Side-chain swaps in a nanobody against immunity protein 22

The target is immunity protein 22 of a polymorphic toxin system from Bacillales. Its site is a stretch of beta strands with neighboring helices and loops, combining hydrophobic residues such as L7, F26, Y94 and W96 with the acidic E9, D56, D58 and E59.

Target sequence: MAIYYFLFEAIPHEDNPERKEYSGAFVNCWVNSSDVNFALKSATSYVNDQGWEIIDVDEQNIVNRERYEEDDELEESLDCFDQAVNLGISAIFYTWPYDD

The binder is a 121-residue nanobody, numbered sequentially along the chain rather than by an antibody scheme.

Starting sequence: QVQLVESGGGLVQAGGSLRLSCAASGFTEPIRAMHWYRQAPGKEREWVAAIMIRGGGTHYADSVKGRFTISRDNAKNTVYLQMNSLKPEDTAVYYCNVVTTASLGKFDDYWGQGTQVTVSA

All structures and binding effects here are computed, and would need confirming by experiment. Every swap is in the binder, and each mutant is built on and compared with the running best.

Logged A to S at position 33, in CDR1. Predicted affinity for the target: improved. Both side chains rest against target F26, and the backbone of binder G55 gains a hydrogen bond to target D56. Serine is small enough to keep the fit, though the local contacts do not explain the gain. This mutant becomes the running best.

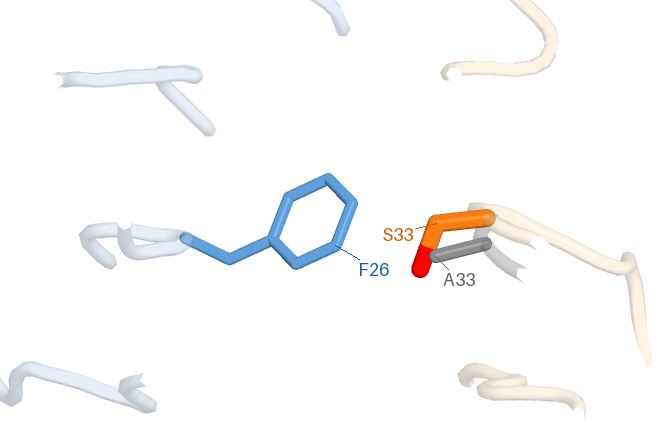
A to S at position 33 beside target F26, with the old side chain gray, the new one orange and the target's residues blue. Dashes in these pictures mark polar contacts in a single prediction; the discussion ignores those that don't recur across predictions.

Relative to the running best, R to Y at position 32 (CDR1) with F to W at position 107 (CDR3) is predicted to strongly disfavor complex formation. Binder R32 and F107 both lie against target L7 and F26, with R32 also forming a salt bridge to target E59 and F107 reaching target Y94. The mutant cannot be placed reliably. Lost charge or added bulk could be responsible.

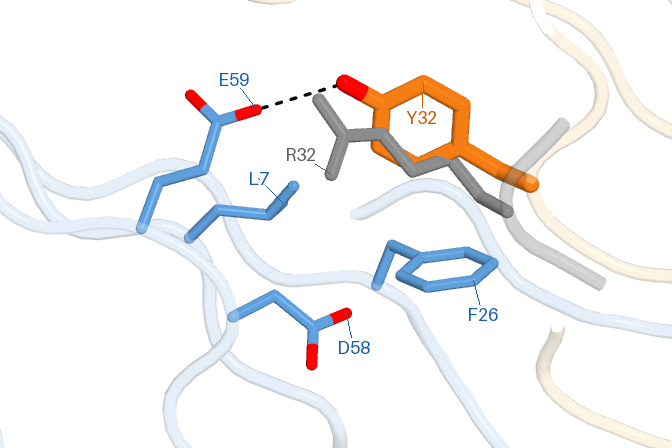
R to Y at position 32, with target L7, F26, D58 and E59.

With R to L at position 32 and D to N at position 109 (CDR3) installed, the nanobody is expected to be an inferior binder. Leucine keeps the contacts with target L7 and F26 but cannot pair with E59. Binder N109 stays against target Y98 and adds a hydrogen bond to target Y94, while CDR2 loses hydrogen bonds to target D56 and V57. The two swaps cannot be judged separately.

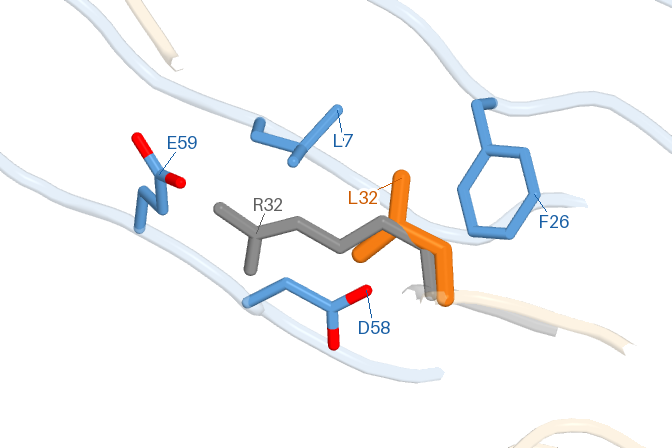
R to L at position 32, with target L7, F26, D58 and E59.

Applied to this binder, S to R at position 33 is predicted to be highly detrimental to binding. Serine sits against target F26, whereas the arginine mutant has no dependable placement. A long, charged side chain probably cannot fit beside that ring.

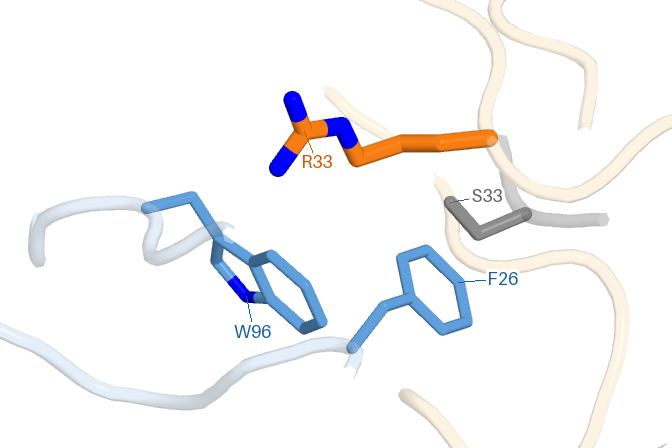
S to R at position 33, with target F26 and W96.

With R to W at position 54 (CDR2) in place, modelled binding is much weaker than for the running best. The arginine hydrogen-bonds to the backbone of target V57 and lies along target D58. With tryptophan, no trustworthy complex emerges, suggesting that a large neutral ring suits this acidic edge poorly.

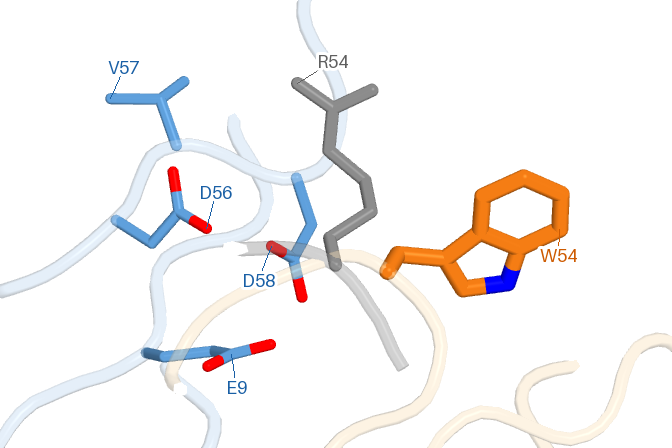
R to W at position 54, with target E9, D56, V57 and D58.

The mutant with R to S at position 54 and G to R at position 55, both in CDR2, is predicted to bind less tightly than the running best. Binder S54 hydrogen-bonds to target D58, and R55 replaces glycine's backbone bond to target D56 with a salt bridge. However, the bond to target V57 goes, as does that from binder G56 to target E9. Shifting the positive charge along the loop apparently fails to cover these losses.

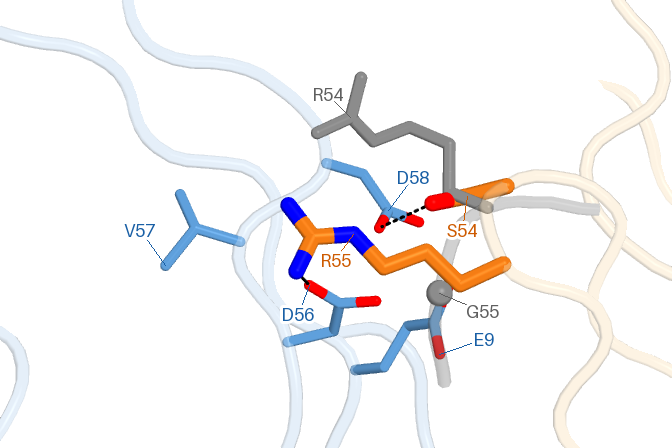
R to S at position 54 and G to R at position 55, with target E9, D56, V57 and D58.

Logged G to E at position 56, in CDR2. Predicted affinity: worsened. Glycine's backbone bond to target E9 disappears, and glutamate finds no lasting partner. Binder R54 and G55 also lose their hold on target D56, V57 and D58. Charge repulsion or the loss of glycine's flexibility may displace the loop.

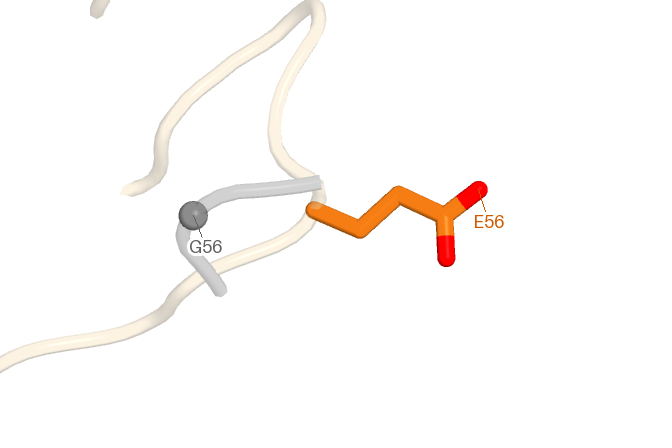
G to E at position 56, with the old binder laid onto the new pose and no target residue close enough to be drawn.

Relative to the running best, R to I at position 32 is predicted to strongly disfavor complex formation. Isoleucine keeps target F26 but loses L7 and the E59 salt bridge. Binder R54 pairs with target E59 instead, while the CDR2 hydrogen bonds to target D56 and V57 go. Arginine's reach and charge both seem useful here.

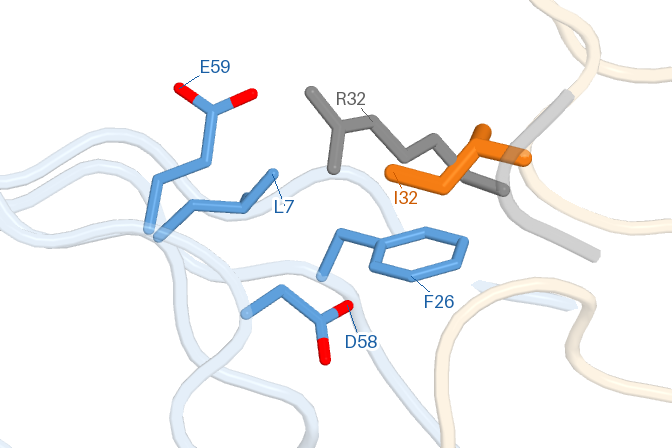
R to I at position 32, with target L7, F26, D58 and E59.

With G to H at position 57 and H to Y at position 59 installed in CDR2, the nanobody is expected to be a superior binder. The old glycine has no stable contact, and the old histidine only grazes target I11 and I55. Both new side chains hydrogen-bond to target E9, with binder H57 lying against target I55 and binder Y59 against target I11, S23 and W96. These polar rings plausibly outweigh the lost backbone bonds from binder G55 and G56. The pair is carried forward.

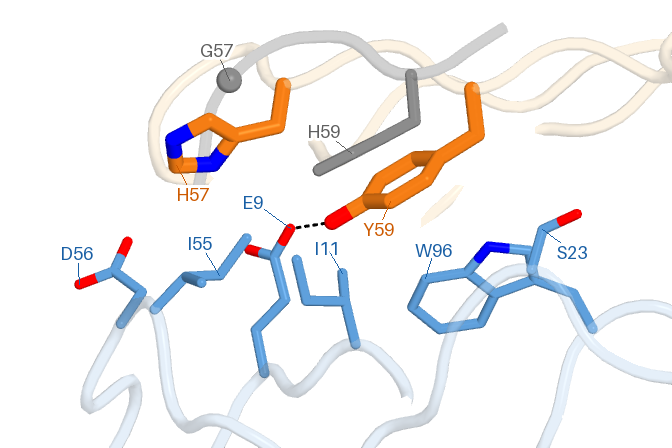
G to H at position 57 and H to Y at position 59, with target E9, I11, S23, I55 and W96.

Applied together, S to R at position 33 and L to F at position 104 (CDR3) are predicted to be highly detrimental. The serine adjoins target F26, and the leucine nestles among target R67, Y68 and L74, its backbone bonded to S77. No reliable arrangement is found for the mutant. Arginine at 33 has already had this effect alone, so little is learned about phenylalanine.

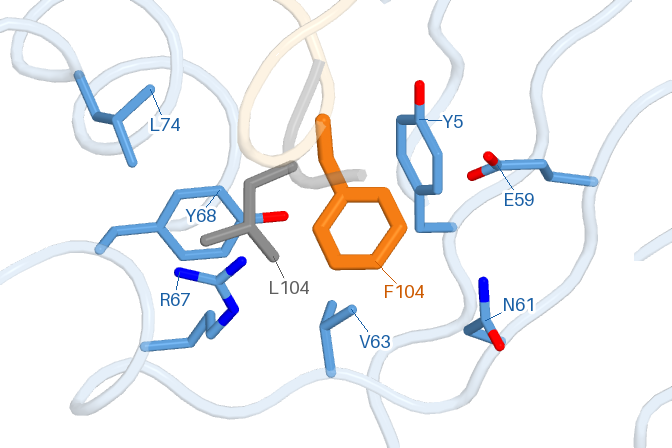
L to F at position 104, with target residues including R67, Y68 and L74.

With H to K at position 57 in place, modelled binding is weaker than for the running best. Lysine still touches target I55 but loses histidine's hydrogen bond and packing with target E9. The ring's geometry seems to matter more than a complementary charge.

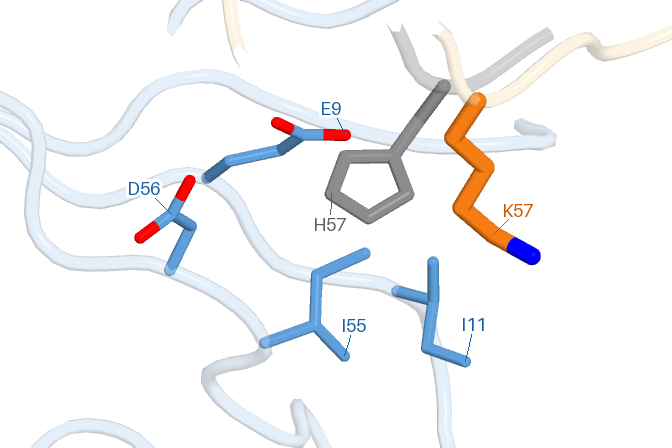
H to K at position 57, with target E9, I11, I55 and D56.

The mutant with Y to R at position 59 is predicted to bind far less tightly than the running best. Arginine touches target I11 and bonds to the backbone of target S23, but gives up target E9 and W96. Binder H57 also loses target E9, suggesting that tyrosine helps hold its neighbor in position.

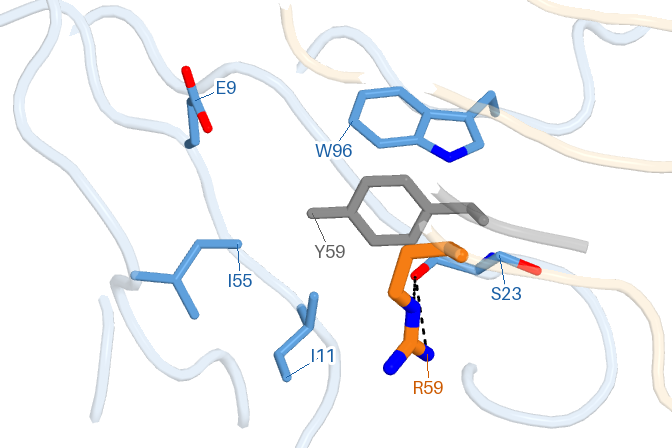
Y to R at position 59, with target E9, I11, S23, I55 and W96.

Logged R to Y at position 32 with G to N at position 105 (CDR3). Predicted affinity: greatly worsened. The running best has the arginine's salt bridge to target E59 and the glycine's backbone bond to target N28, while the mutant's placement is too uncertain to read. Tyrosine at 32 recurs as a suspect, but is never tested alone.

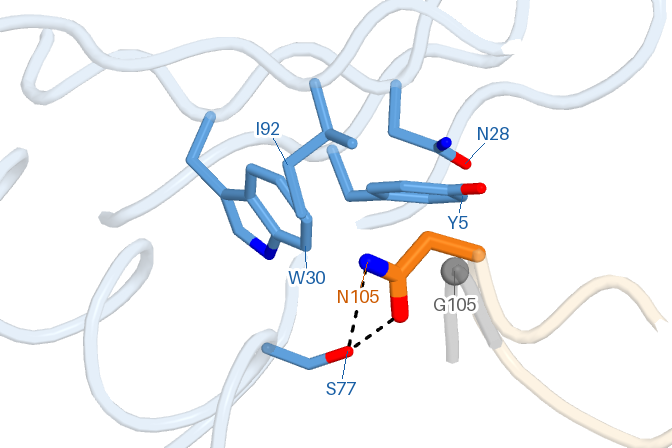
G to N at position 105, with target Y5, N28, W30, S77 and I92.

Relative to the running best, M to S at position 52 with G to R at position 55, both in CDR2, is predicted to favor complex formation. Serine trades methionine's packing against target E9, F26 and W96 for a hydrogen bond to E9. Arginine forms a salt bridge with target D56, which glycine only brushes. Binder A50, T101 and F107 gain contact with target W96, L7 and N28 respectively, although binder L104 loses its bond to target S77. Unlike the earlier mutant with arginine at 55, this one retains binder R54, but neither swap can be credited alone. Both are carried forward.

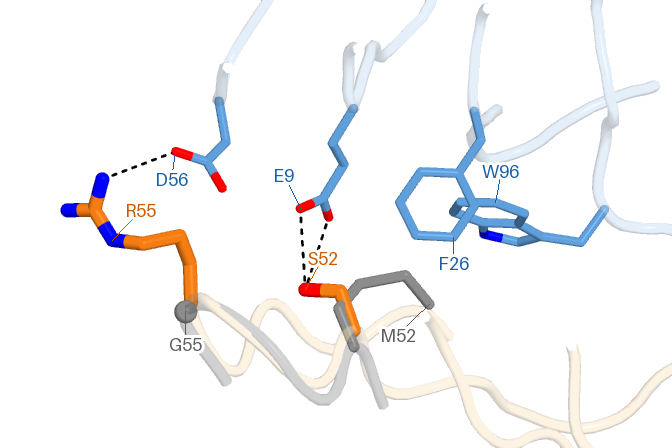
M to S at position 52 and G to R at position 55, with target E9, F26, D56 and W96.

With Y to H at position 59 installed, the nanobody is expected to be an inferior binder. Histidine keeps target W96 and bonds to the backbone of target S23, but loses target E9, I11 and G24. Like arginine, it seems unable to reproduce tyrosine's combination of broad ring and well-placed hydroxyl.

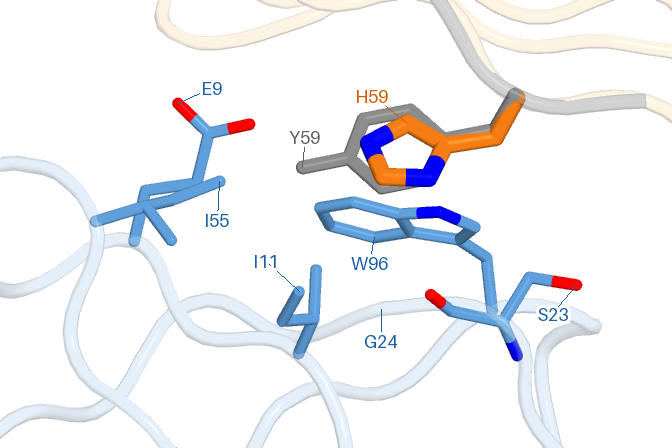
Y to H at position 59, with target E9, I11, S23, G24 and W96.

Applied to this binder, R to H at position 32 is predicted to be highly detrimental. Histidine preserves the contacts with target L7 and F26 but not the salt bridge to target E59, which points to that charge pair as important. A new salt bridge from binder K106 to target E73 does not compensate.

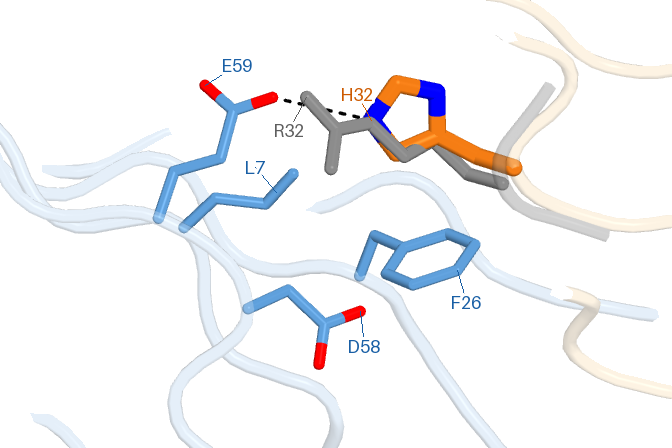
R to H at position 32, with target L7, F26, D58 and E59.

With P to K at position 30 (CDR1) and T to S at position 101 (CDR3) in place, modelled binding is about the same as for the running best. Neither residue at 30 engages the target consistently, and serine drops threonine's contact with target L7. Binder A50 loses target W96, while binder R32 gains a salt bridge to target D58 and L104 regains its bond to target S77. These changes may offset one another, and the running best stands.

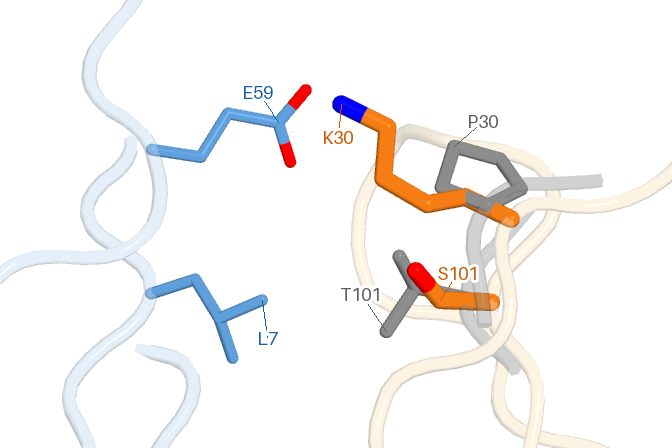
P to K at position 30 and T to S at position 101, with target L7 and E59.

The best design overall carries A to S at position 33, M to S at 52, G to R at 55, G to H at 57 and H to Y at 59. It is predicted to bind far better than the starting design, with a confidently modelled interface.

Final sequence: QVQLVESGGGLVQAGGSLRLSCAASGFTEPIRSMHWYRQAPGKEREWVAAISIRRGHTYYADSVKGRFTISRDNAKNTVYLQMNSLKPEDTAVYYCNVVTTASLGKFDDYWGQGTQVTVSA

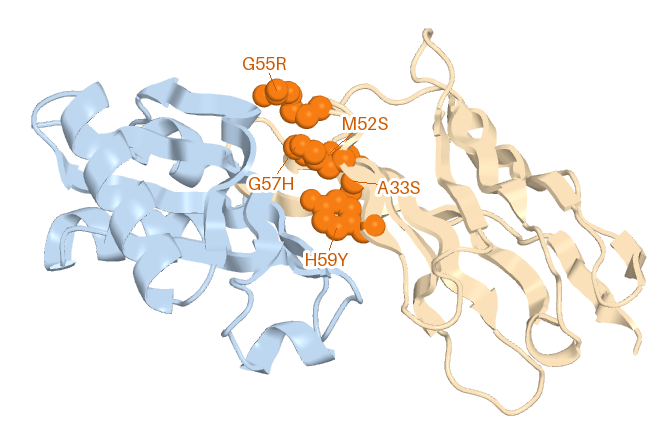
The whole final complex, with the target pale blue, the binder pale orange and the side chains that differ from the start as orange spheres.

Against this target, the predictions favor arginine at binder position 32, spanning target L7 and F26 to reach E59, with a small residue at 33. In CDR2 they favor arginines at 54 and 55 facing target D56 to D58, and serine at 52, histidine at 57 and tyrosine at 59 hydrogen-bonding to target E9, though 52 and 55 are supported only as a pair. Binder H35, W47 and A50 cover target W96, while V99, L104 and F107 supply hydrophobic contact from CDR3, none of them tested alone. The predictions argue against replacing the arginines at 32 and 54, putting arginine at 33 or glutamate at 56, and trading the rings at 57 and 59 for long basic side chains. Even on this acidic surface, positive charge appears to help only where it can reach a partner.